The surface that this nanobody covers on TusB, a bacterial sulfurtransferase complex subunit, combines a helix bearing acidic and nonpolar side chains with neighbouring strands and loops. All structures and binding effects described here are computed, not measured.

Target sequence: MLVLIKSSPDTDEGRRGLKMARDLSADIVFLQDGVYFALSEMIDGFCGTAYATEEDLALRGLRDRVNGVKVVGWEELVDMMADEEKVIGAI

Starting nanobody: DVQLVESGGGVVQPGGSLRLSCVASGYTSSWLLQGWYRQAPGKEREKVAHIYSSGGTKYADSAKGRFTISRDESKNTVYLQMNSLRPEDTAAYYCRAISEDNYSDYWGQGTLVTVSS

Modelled complex:
């Protein structure tokens, strides 16, 4: 199960999305402004695997500043989405 | 509304070729993924080929060297050229596309391919 988060940590939507991924024991993918989650301790205690897209990080100048996430390209992300039984989002 | 419509299926002898087409309507943005899947009777649906927004491609092992995915962006159409067909390629073939703007996952209704001696 994947939860896709496009909303930033500053939003209720982004924070609810992270909570949902934790509650569901899902893996999480940060997209667009959601990649800002990868810059902080906001994913501390997350049991699943967290991903952020290289393209969204590069567009925002964040590629060298991420912690605690696996960086994936668009092709790998899309394959992950296609292979999952359930995908939620993007939130 | 978005619709994917496959065509080009049919009955063919082993060693033959078919070209499947999938036309998308109702969508004006780009696709993250377009691809082909198949489901044989009594089996789970399986990936055949993917083409990504970059133009990169990936194939299932069963398709490598025999099948080619391609697209014509001006016609919003994706193709599957299937060569050296075998009886085990008999299946319903489905087009799939994932939109770039909202990550929606679309499927066609399928086109039947029968390979029989």
């Amino acid at each position: 199960m994947l939860v896709l988060i496009k909303s930033s940590p500053d939003t209720d939507e982004g924070r609810r999305g992270l909570k949902m991924a934790r509650d569901l024991s899902a893996d999480i993918v940060f997209l667009q402004d959601g990649v800002y989650f990868a810059l902080s301790e906001m994913i501390d205690g997350f049991c699943g695997t967290a991903y952020a897209t290289e393209e969204d990080l590069a567009l925002r100048g964040l590629r060298d500043r991420v912690n605690g996430v696996k960086v994936v390209g668009w092709e790998e992300l899309v394959d992950m989405m296609a292979d999952e039984e359930k995908v939620i989002g993007a939130i | 509304d978005v619709q994917l419509v496959e065509s080009g299926g049919g009955v063919v002898q082993p060693g033959g070729s078919l070209r499947l087409s999938c036309v998308a309507s109702g969508y004006t943005s780009s696709w993250l993924l377009q691809g082909w899947y198949r489901q044989a009777p009594g089996k789970e649906r399986e990936k055949v080929a993917h083409i990504y927004s970059s133009g990169g491609t990936k194939y299932a092992d069963s398709a490598k060297g025999r099948f080619t995915i391609s697209r014509d962006e001006s016609k919003n159409t994706v193709y599957l050229q299937m060569n050296s067909l075998r009886p085990e390629d008999t299946a319903a073939y489905y087009c799939r596309a994932i939109s770039e703007d909202n990550y929606s996952d679309y499927w066609g209704q399928g086109t039947l391919v029968t390979v029989s001696s």

Residues are numbered sequentially along each chain, not by an antibody scheme. At the start, binder L32 and L33 lie against target V78, with L32 also touching W74. Binder H50, Y52 and K58 engage target D79, and binder Y52 and S54 meet target E75. In CDR3, R96 reaches target A82, while Y103 rests on target L31 and A90.

Trial 1 makes the substitution R96W, and the variant's predicted grip on the target is looser than before. The arginine touches target A82 and hydrogen-bonds to its backbone. Tryptophan, rigid and uncharged, may be unable to do the same, though the variant cannot be placed reliably. The starting design remains the current lead.

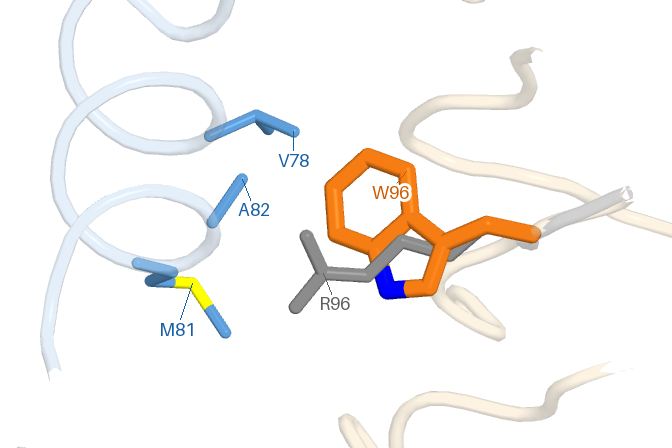
R96W near target V78, M81 and A82, with the old side chain gray, the new one orange and target residues blue. The close-ups each come from a single predicted structure, whose polar contacts are dashed; the text goes by what most predictions agree on, which may be fewer bonds.

Trial 2 combines Y103F and S104A in CDR3, and the variant shows far better predicted binding. Without the hydroxyl, the ring keeps target L31 and trades A90 for L4 and W74, nonpolar surroundings that plausibly suit phenylalanine. A104 grazes target G89, where serine had no stable partner. The binder shifts, gaining contacts with target M81 and A82 and losing some with E75 and D79. Neither substitution can be credited alone, and both enter the current lead.

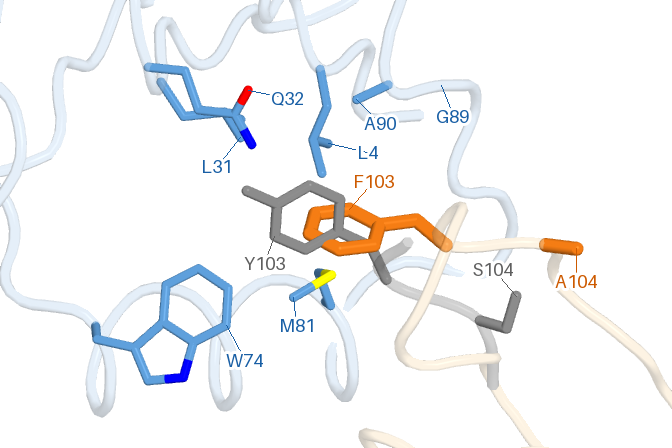
Y103F and S104A with target L4, L31, W74, G89 and A90.

In trial 3, H50W in CDR2 together with R96I and F103L is a large predicted loss for binding. In the current lead, H50 touches target A82, R96 hydrogen-bonds to the backbone of target M81 and E84, and F103 covers the nonpolar patch. Isoleucine cannot supply those bonds, but with no dependable model of the complex, the blame cannot be divided.

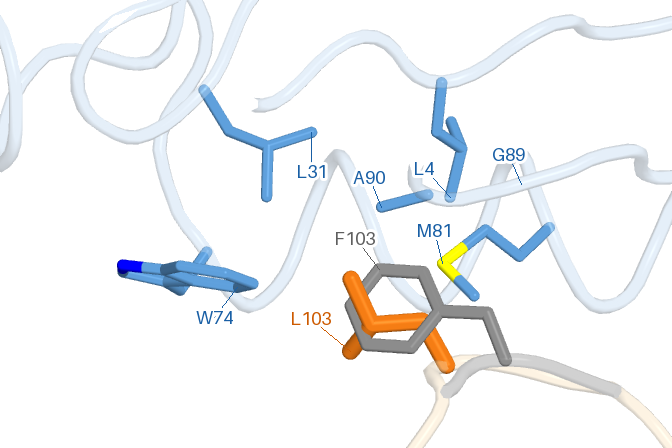
F103L with target L4, L31 and W74.

Trial 4 joins the framework substitution R45S to R96N and F103S, a set expected to weaken the interaction greatly. R45 only brushes target E85, so shortening the hydrogen-bond donor at 96 and removing the ring at 103 seem likelier causes. The variant's own contacts are uncertain.

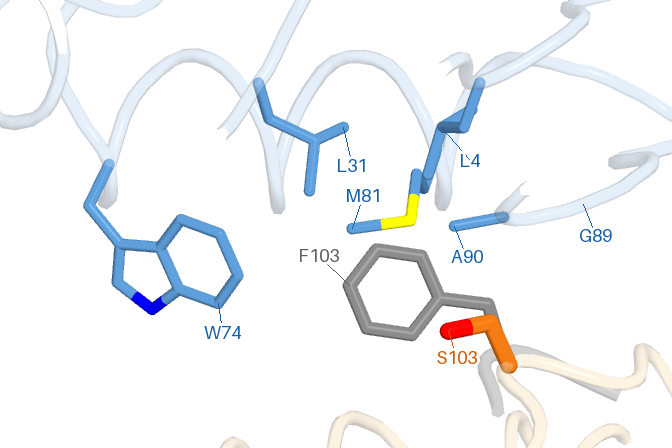
F103S with target L4, L31 and W74.

Trial 5 tests R96Y alone, and the modelled grip is far looser. Tyrosine rests on target A82 but gives up the backbone bonds to M81 and E84. The binder moves, and its L32 and L33 lose target M81 and A82, respectively. Together with R96W, this suggests that an aromatic ring cannot replace arginine's long reach toward backbone carbonyls.

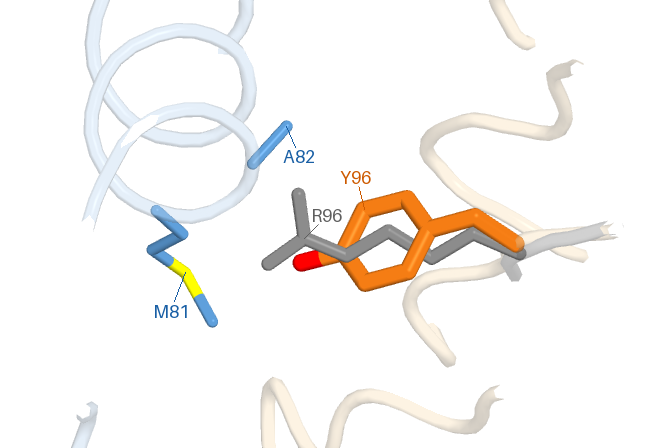
R96Y with target M81 and A82.

The trial 6 variant, carrying R96N, F103H and A104Q, shows much poorer computed binding. It shortens the backbone-binding side chain, puts a more polar ring where phenylalanine meets target L4, L31 and W74, and adds bulk beside target G89. Any of these could hurt, and no trustworthy arrangement emerges to distinguish them.

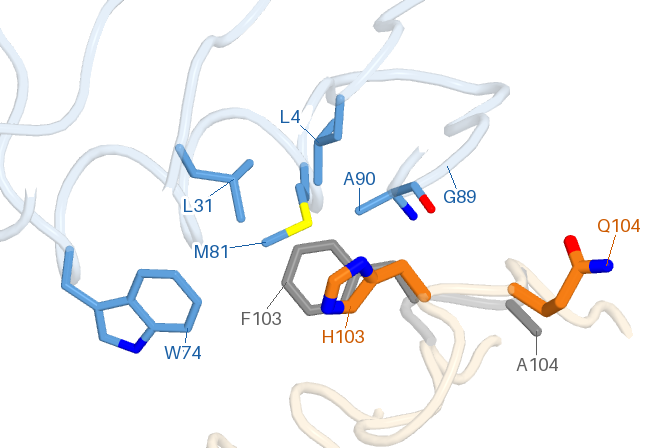
F103H and A104Q with target L4, L31, W74 and G89.

In trial 7, the CDR3 substitution D105K is a predicted loss for binding. Aspartate lies against target V87 and hydrogen-bonds to its backbone, presumably accepting from the amide. Lysine, a donor, bonds instead to the backbone of target M81 and E84, where it may compete with binder R96. Contacts form with target E75 and D79 as others with M81 and A82 disappear.

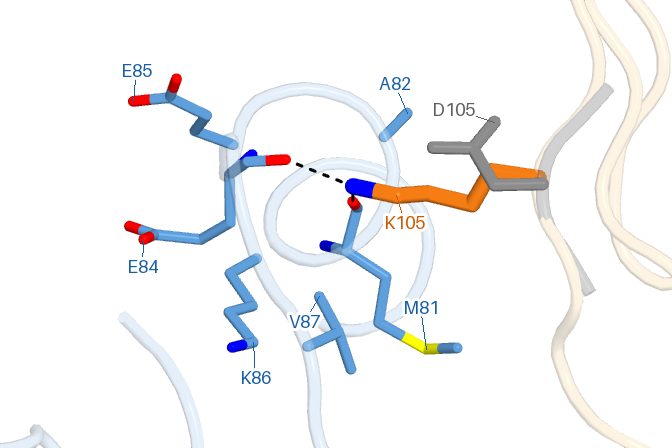
D105K with target M81, E84 and V87.

Trial 8 tries D105W, and the thing to know is that it sharply weakens the modelled interaction. Tryptophan cannot accept aspartate's hydrogen bond from target V87 and needs much more room. Both explanations are inferences, since the variant has no well-defined placement.

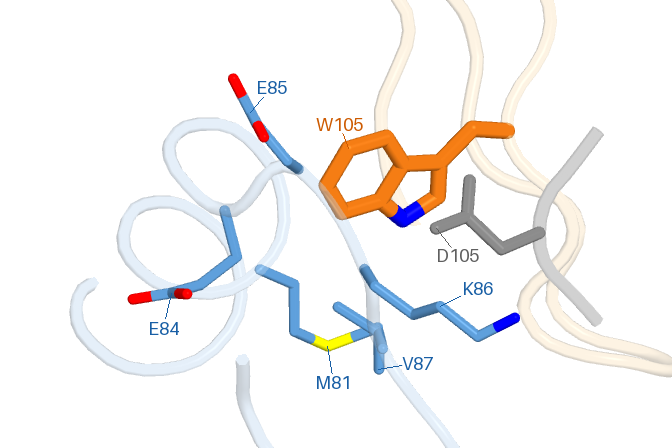
D105W with target M81, E85, K86 and V87.

With K47I in trial 9, the predicted grip is much looser. This framework lysine lies along target A82 and D83 and forms a salt bridge with the latter. Isoleucine makes no lasting contact, and binder L33, Y37 and H50 also lose target A82. The charge pair may help hold this end of the helix against the nanobody.

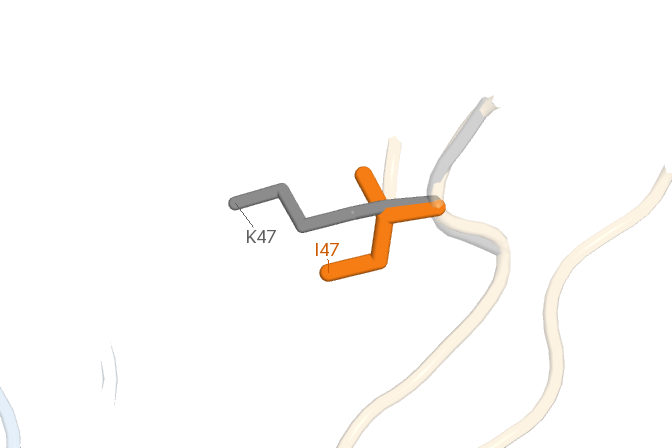
K47I, with no target residue near enough to be drawn.

Trial 10 makes Y52S in CDR2, and the variant shows better predicted binding. Tyrosine touches target V78 and hydrogen-bonds to D79, whereas serine bonds to E75. Binder H50 now bonds to target D79 and binder L33 reaches target M81, although binder W107 loses its bond to the backbone of target E85. The smaller side chain may let its neighbours settle against the helix. Y52S joins the current lead.

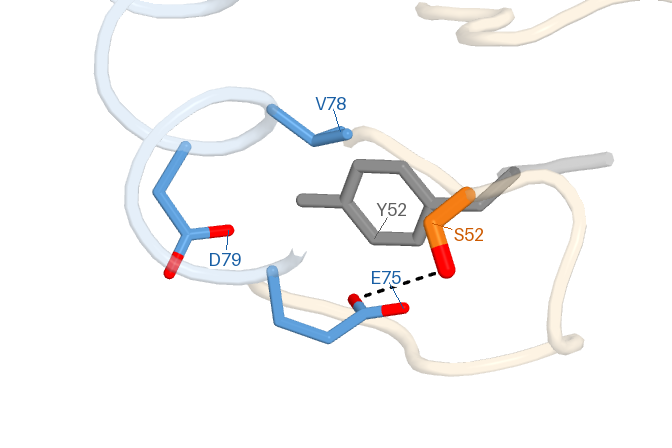
Y52S with target E75, V78 and D79.

In trial 11, S29G in CDR1 is computed to be roughly binding-neutral. Neither serine nor glycine keeps in contact with the target, which probably explains the indifference. The current lead retains serine.

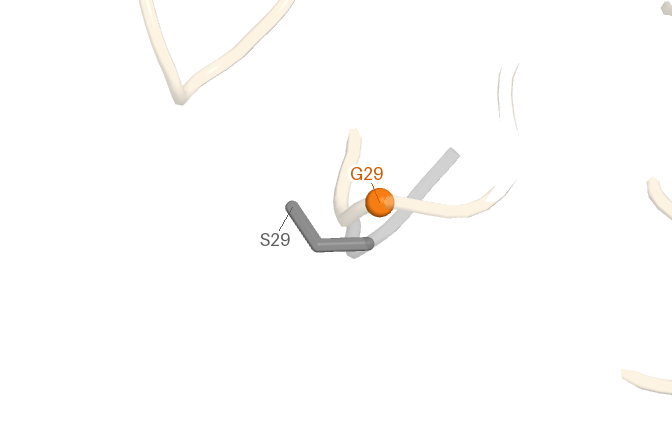
S29G, with no target residue within drawing range.

Trial 12 brings together H50R, S52K and R96F, which are predicted to weaken the interaction severely. The replaced residues hydrogen-bond to target D79, E75 and the M81 and E84 backbone, respectively. Positive charges might seem suited to the acidic helix, but long side chains may crowd it, and phenylalanine cannot make arginine's bonds. The complex is too uncertain to separate these effects.

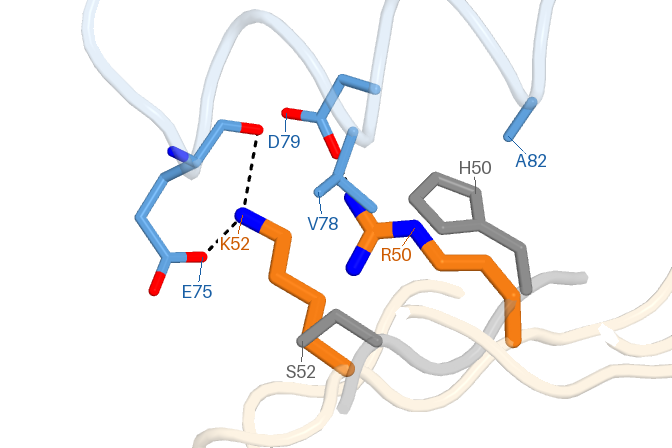
S52K and H50R with target E75, V78, D79 and A82.

Trial 13 pairs I98W with F103S in CDR3, and the expected grip is far looser. Tryptophan keeps isoleucine's contacts with target M81 and V87 and adds A82. Serine, however, touches only target G89, where phenylalanine reached L4, L31, W74 and A90, and the binder shifts. The missing ring, the new bulk or both could be responsible.

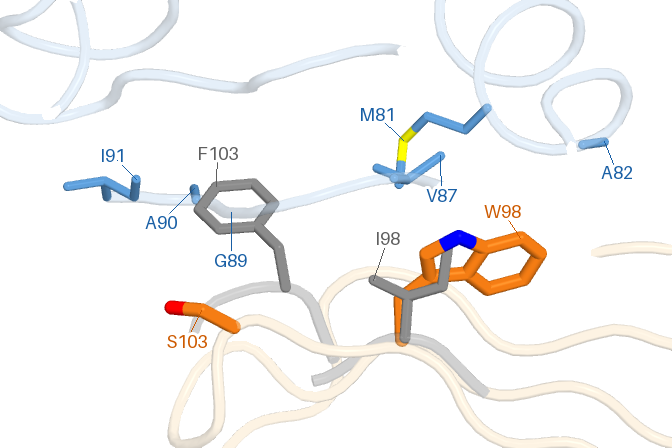
F103S and I98W with target M81, A82, V87 and G89.

The trial 14 variant, with S52H and D105L, shows far poorer modelled binding. Leucine cannot reproduce the hydrogen bond to the backbone of target V87, and histidine restores bulk where serine bonds to target E75. Both changes plausibly cost something, but the new contacts cannot be established.

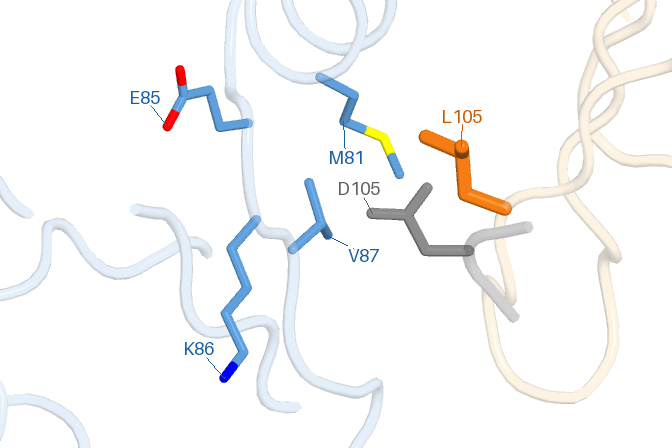
D105L with target M81, E85, K86 and V87.

In trial 15, the combination of S52T, F103S and D105E is a large computed loss for binding. Threonine touches target V78 instead of bonding to E75, and S103 keeps only target A90. Glutamate exchanges the backbone bond to target V87 for a salt bridge with K86. That new charge pair apparently cannot offset the lost packing and hydrogen bonds.

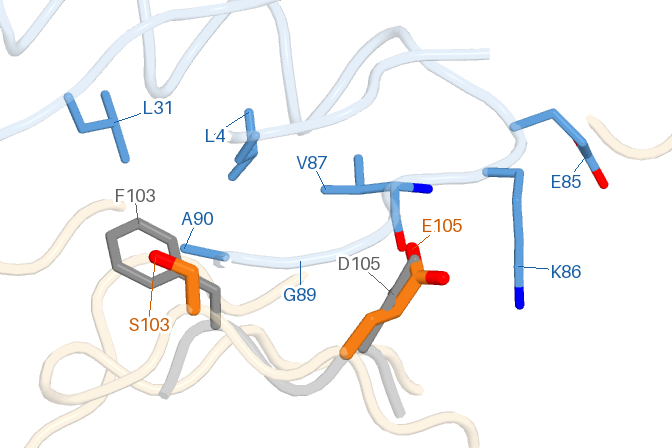
F103S and D105E with target L4, L31, K86, V87 and A90.

Trial 16 combines L32A in CDR1 with S99T and N102S in CDR3, and the set is predicted to strengthen the interaction. Alanine keeps target W74 but releases V78 and M81. Position 99 has no persistent contact before or after. Where asparagine skimmed target G89 and A90, S102 makes a backbone-to-backbone hydrogen bond with A90. Binder S53 and E100 also gain target W74, and binder S52 gains target V78. Smaller side chains may allow a closer fit, though no substitution is isolated. All three are kept.

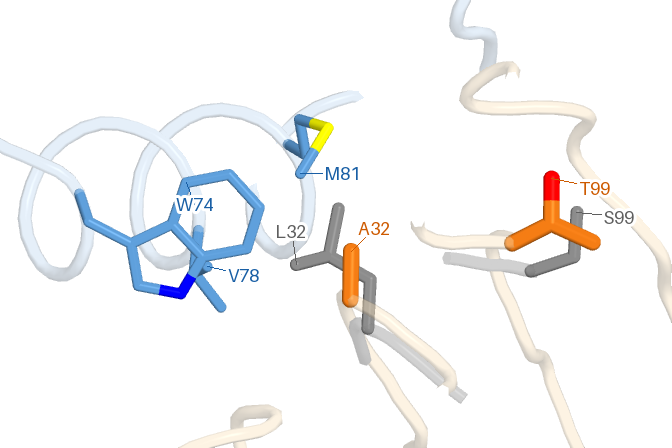
L32A and S99T with target W74, V78 and M81.

The best design overall carries L32A, Y52S, S99T, N102S, Y103F and A104 from S104A. Its interface is confidently modelled, and its predicted binding is far better than the starting nanobody's.

Final sequence: DVQLVESGGGVVQPGGSLRLSCVASGYTSSWALQGWYRQAPGKEREKVAHISSSGGTKYADSAKGRFTISRDESKNTVYLQMNSLRPEDTAAYYCRAITEDSFADYWGQGTLVTVSS

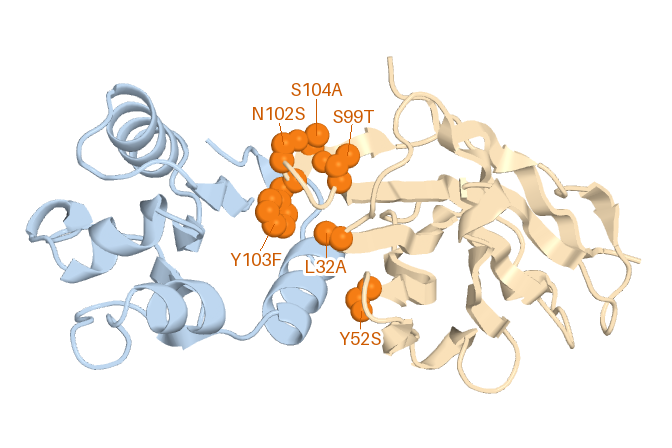
The whole final complex, with the target pale blue, the binder pale orange and side chains that differ from the start as orange spheres.

The predictions favor a binder that pairs with this target's exposed backbone: arginine at 96 for target M81 and E84, and aspartate at 105 for target V87, supported by binder Y37 at target A82 and the main chain of binder 102 at target A90. They favor nonpolar cover from phenylalanine at 103 over target L4, L31, W74 and M81, with binder L33 and I98 covering target V78, M81, A82 and V87 between them. The target's acids call for polar partners: binder K47 for D83, binder H50 and K58 for D79, and small serines at 52 and 54 for E75.

The changes predicted to hurt on their own are aromatic rings at 96, lysine or tryptophan at 105, and isoleucine at 47. Replacing F103 also looks unfavorable, while small residues at 32 and 102 look welcome, though both lessons rest on combined substitutions.